Designing a Minibinder Against a Bacterial SHSP Domain

The surface covered by this binder combines an exposed stretch of beta strand with neighboring loops that carry aromatic and charged side chains. It belongs to a bacterial protein containing a small heat shock protein (SHSP) domain, and the binder lays two helices across it. All structures here are computed, and every effect on binding is a prediction, not a measurement.

Target sequence: MTNNDSKQLQTSEGDWLEEYEGQLAIDAFQSNDAVIVKAPIAGVRPEDLEISITDEVVSIKGERREASEIEKENYFCQECYWGSFSRSYLLPVAVDAEKADASLKNGILTIAIPKLEKTKTRILKVKAGE

Starting binder, 81 residues: GRRIRRLIKRLIRLIKALLKAAEDIEIAILRGLRRAAEENEDDEEEYEYYMGLARRVNQIFDPIRRFGMRIVVRLQAILRQ

Each mutant is made from the best design so far and compared with it. Changes are always in the binder.

The first mutant changes arginine 10 to threonine, in the first helix, where the arginine has no steady hold on the target. The change is predicted to be tolerated, with no advantage. Threonine makes no lasting contact either, and Arg10 stays.

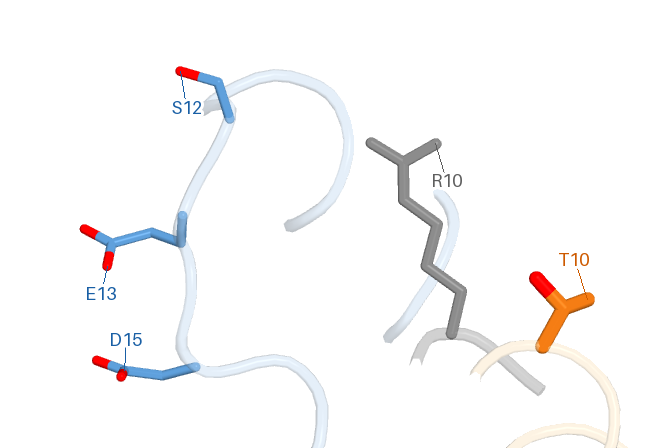
Arginine 10 to threonine near target Ser12, Glu13 and Asp15, with the old side chain gray, the new one orange and target residues blue. Only one of the repeated predictions is pictured each time, with dashes for its possible hydrogen bonds; the text follows the consensus of the predictions, so the two can differ.

In the second helix, alanine 54, which makes no steady target contact, is changed to methionine. The result is a predicted gain. Met54 packs against target Pro92, probably because its long, nonpolar side chain spans a gap that a methyl group cannot. This becomes the best design so far.

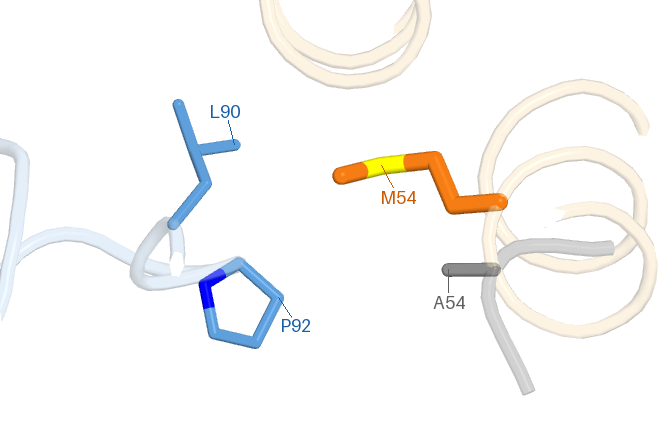
Alanine 54 to methionine, with target Leu90 and Pro92.

Isoleucine 27, in the first helix, rests on target Ser88 and Leu90. Changing it to leucine is expected to reduce affinity. Leucine keeps these partners and also touches target Tyr89, but binder Glu23 loses its hydrogen bond to target Gln23. The different branching may shift the helix against the strand. Ile27 is retained.

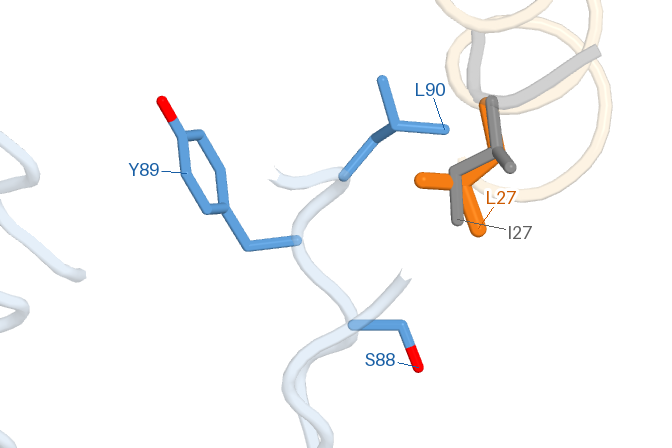
Isoleucine 27 to leucine, with target Ser88, Tyr89 and Leu90.

The next mutant changes arginine 65 to tyrosine. This second-helix arginine packs against target Gln23 and Arg87, placing like charges close together. The change is predicted to be advantageous and is carried forward. Tyrosine packs against the same residues, while binder Glu23 and Glu26 now form salt bridges with target Arg87. Removing the competing positive charge probably lets these pairs form.

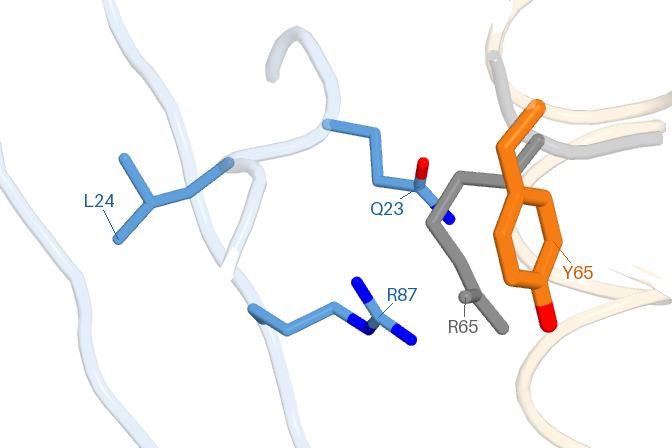
Arginine 65 to tyrosine, with target Gln23, Leu24 and Arg87.

Glutamate 46, early in the second helix and clear of the target, is changed to leucine. Predicted binding is about the same. Leucine also finds no partner, and although hydrogen bonds shift elsewhere, the change is not kept.

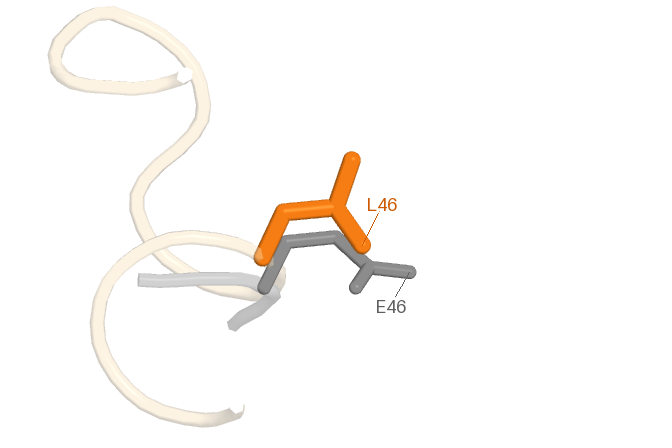
Glutamate 46 to leucine, with no target residue near enough to draw.

One mutant combines leucine 14 to valine with glutamate 23 to valine, both in the first helix. Leu14 has no steady contact at this stage, whereas Glu23 pairs with target Arg87 and hydrogen bonds to target Gln23 and the backbone of Ser88. Together they give a large predicted loss and are discarded. Val14 has no partner, and Val23 merely packs against target Gln23 and Ser88. The missing polar bonds are the likelier cause, though the two changes are not separated.

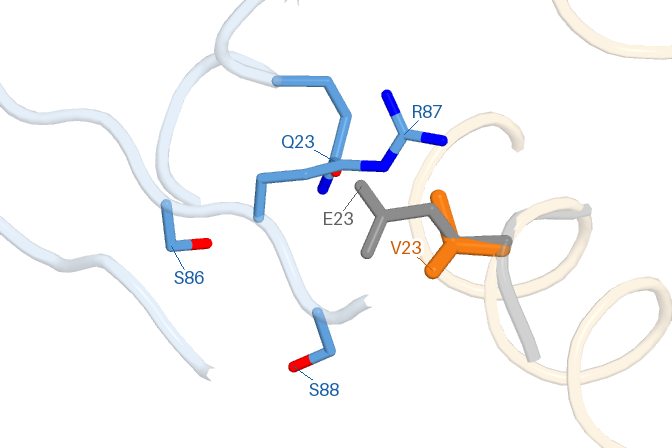
Glutamate 23 to valine, with target Gln23, Arg87 and Ser88.

Alanine 21, a first-helix residue without a steady target contact, is changed to glycine. This is expected neither to help nor to hurt. Glycine adds no contact, and a hydrogen bond from binder Glu26 to target Tyr89 disappears at no evident cost. Ala21 remains.

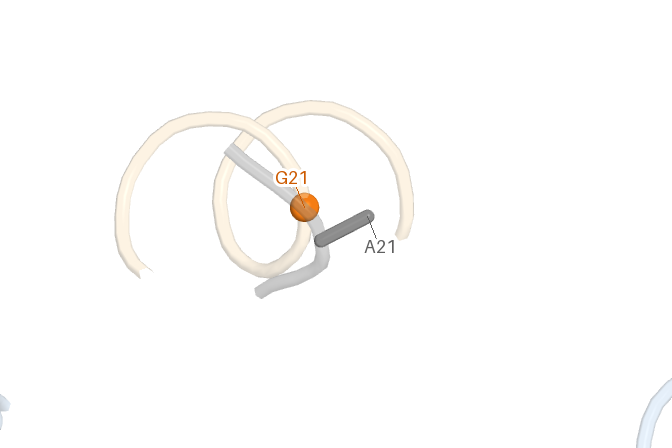
Alanine 21 to glycine, with no target residue within drawing range.

Aspartate 24 to asparagine is next paired with valine 72 to isoleucine. Asp24, in the first helix, has no steady partner, while Val72, in the second, lies against target Tyr81. The pair is predicted to be tolerated but brings no gain, so neither is adopted. Asn24 stays out of contact, and Ile72 offers the tyrosine ring a similar nonpolar surface.

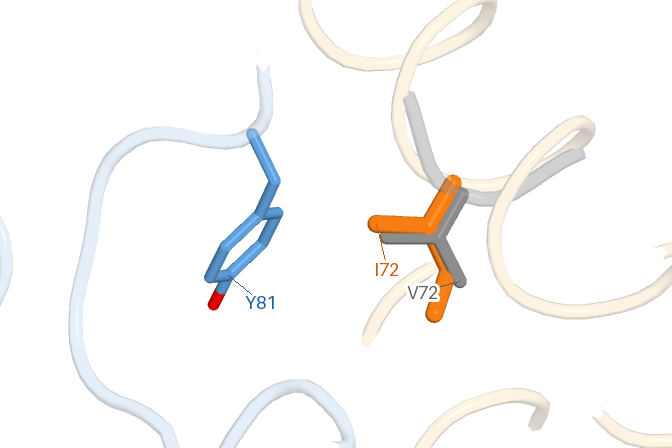
Valine 72 to isoleucine, with target Tyr81.

Methionine 69, in the second helix, packs against target Gly22, Gln23 and Tyr81. Changing it to lysine is predicted to be highly damaging. Lysine retains only Gln23, and binder Tyr65 loses contact with target Arg87. The side chains are similar in length, but a charged tip probably suits this snug site poorly. Met69 stays.

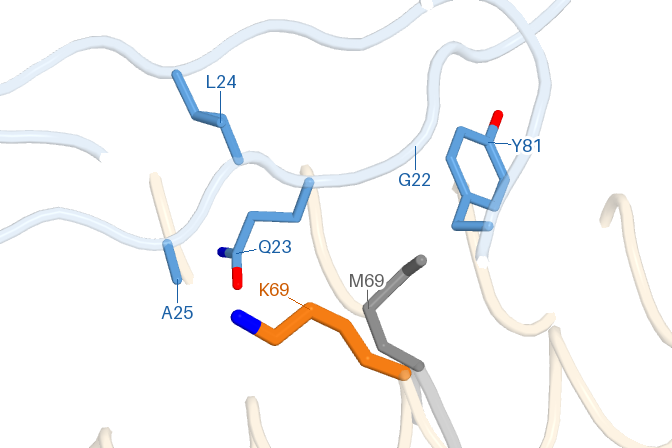
Methionine 69 to lysine, with target Gly22, Gln23 and Tyr81.

Another mutant changes glutamate 26 to aspartate in the first helix, where the glutamate forms a salt bridge with target Arg87 and a hydrogen bond with target Tyr89. Affinity is expected to fall sharply, and the change is dropped. Aspartate holds neither partner, and binder Ile27 and Leu30 lose their packing on Tyr89. The charge is the same, but a side chain one carbon shorter apparently cannot reach.

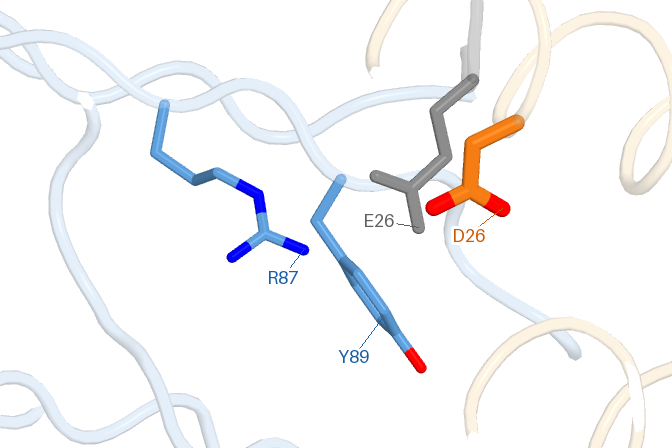
Glutamate 26 to aspartate, with target Arg87 and Tyr89.

In the binder's terminal loop, arginine 80 pairs with target Glu66, packs on Tyr75 and hydrogen bonds to Gln78. Its change to alanine is expected to hurt. Alanine only grazes target Lys72 and Gln78, so this end of the binder probably loses an anchor. Arg80 is kept.

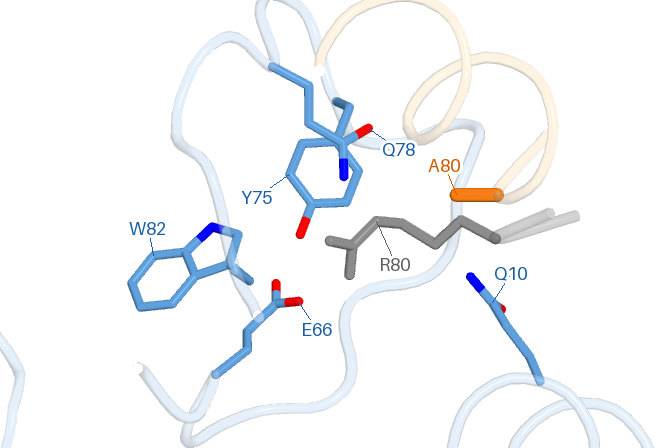
Arginine 80 to alanine, with target Glu66, Tyr75 and Gln78.

Glutamate 23, which bonds to target Gln23, Arg87 and Ser88, is now changed to arginine. A large predicted loss follows, and the glutamate stays. Arg23 still hydrogen bonds to target Gln23, but it sets a positive charge beside target Arg87, and the salt bridge from binder Glu26 is lost too. Together with the valine mutant, this suggests that the position needs its acidic group.

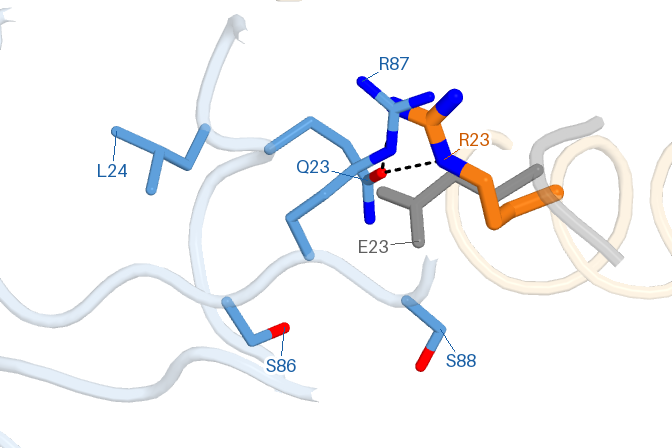
Glutamate 23 to arginine, with target Gln23, Arg87 and Ser88.

Glutamate 26, the partner of target Arg87 and Tyr89, is also changed to arginine. This is predicted to be severely damaging and is not kept. The mutant cannot be placed reliably on the target, so its contacts are unknown. Repulsion from Arg87 is plausible, and like aspartate, arginine would fail to supply that salt bridge.

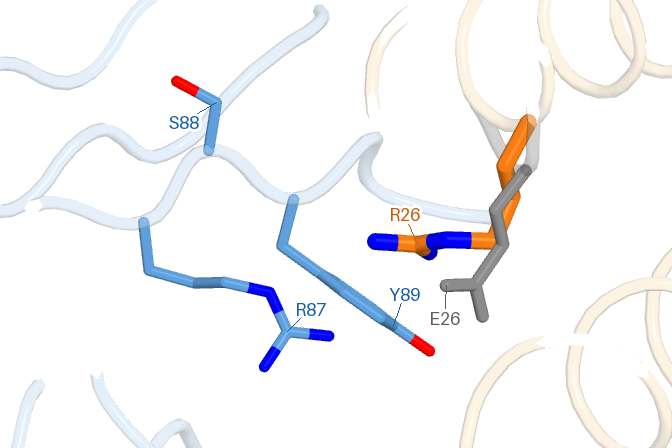
Glutamate 26 to arginine, with target Arg87, Ser88 and Tyr89.

Valine 73, in the second helix, covers target Glu79, Cys80 and Tyr81. Changing it to isoleucine leaves predicted affinity much as it was. Isoleucine touches the same residues, so the extra carbon seems to fit without adding anything useful. Val73 remains.

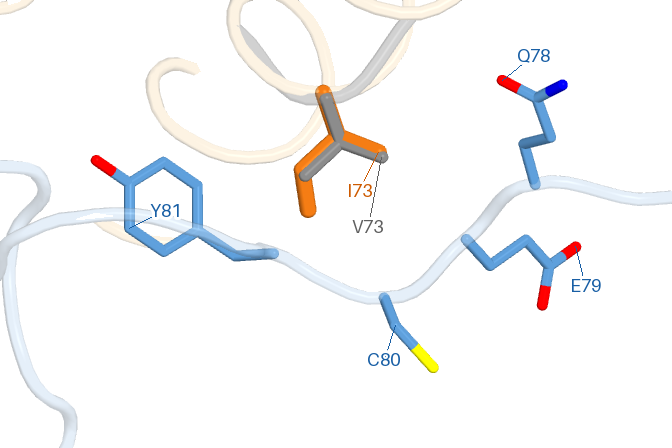
Valine 73 to isoleucine, with target Glu79, Cys80 and Tyr81.

The next mutant combines lysine 16 to alanine with valine 72 to isoleucine. Lys16, in the first helix, packs on target Tyr20 and Glu21 and hydrogen bonds to Tyr81 and the Tyr20 backbone. Val72 rests on target Tyr81. The combination is expected to enhance affinity and becomes the best design so far. Ala16 only brushes its neighbors and Ile72 keeps Tyr81, while target Tyr20 gains packing from binder Ile12 and a hydrogen bond from binder Gln76. Removing the lysine may let Tyr20 settle differently. The earlier mutant containing Ile72 was neutral, which points toward Ala16, but neither change is tested alone.

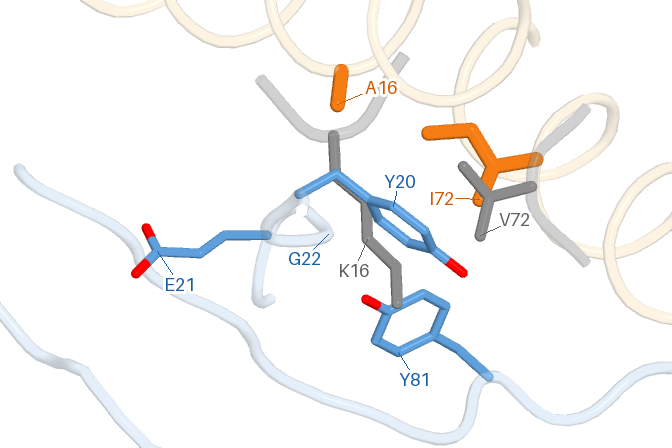
Lysine 16 to alanine and valine 72 to isoleucine, with target Tyr20, Glu21 and Tyr81.

Arginine 10, still without a steady partner, is changed to phenylalanine. The mutant shows neither a predicted gain nor a loss. The ring only skims target Trp16, apparently too lightly to matter, and the change is not kept.

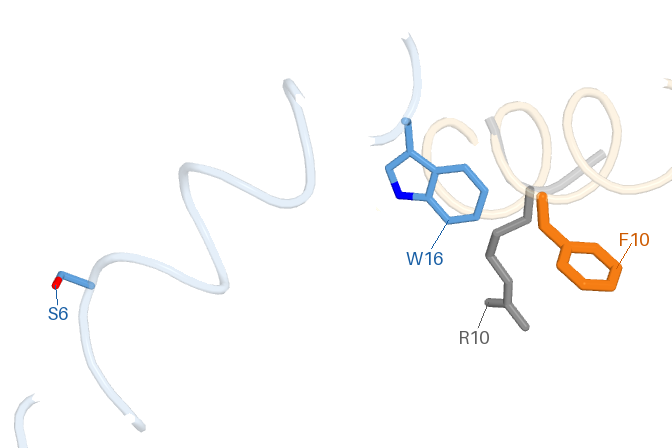
Arginine 10 to phenylalanine, with target Ser6 and Trp16.

The best design overall carries Ala16, Met54, Tyr65 and Ile72. It has a confidently modeled interface and a large predicted gain over the starting binder.

Final binder: GRRIRRLIKRLIRLIAALLKAAEDIEIAILRGLRRAAEENEDDEEEYEYYMGLMRRVNQIFDPIYRFGMRIIVRLQAILRQ

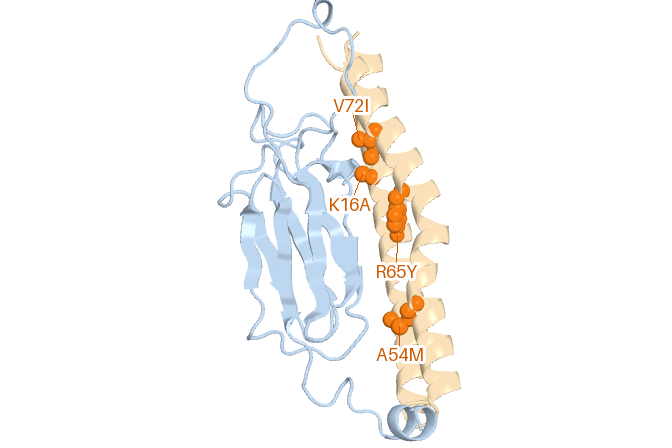
The final complex, with the target pale blue, the binder pale orange and the changed side chains as orange spheres.

The predictions favor a binder that meets target Arg87 with glutamates at positions 23 and 26 and an uncharged residue, here tyrosine, at 65. Nonpolar side chains suit the adjoining surfaces: isoleucine at 27 on target Ser88 to Leu90, methionine at 54 on Pro92, methionine at 69 between Gly22, Gln23 and Tyr81, and valine or isoleucine at 72 and 73 around Tyr81. Arginine at 80 secures the end near target Glu66, and alanine at 16 is favored in combination with Ile72. Binder Leu30, Arg31 and Arg34 also contact target Leu90 in the model, but remain untested.

The predictions argue against positive charge near target Arg87, a shorter acid at binder position 26, leucine at 27, lysine at 69 and trimming Arg80. The changes tried at binder positions 10, 21 and 46, which lack steady target contacts, offer little predicted benefit.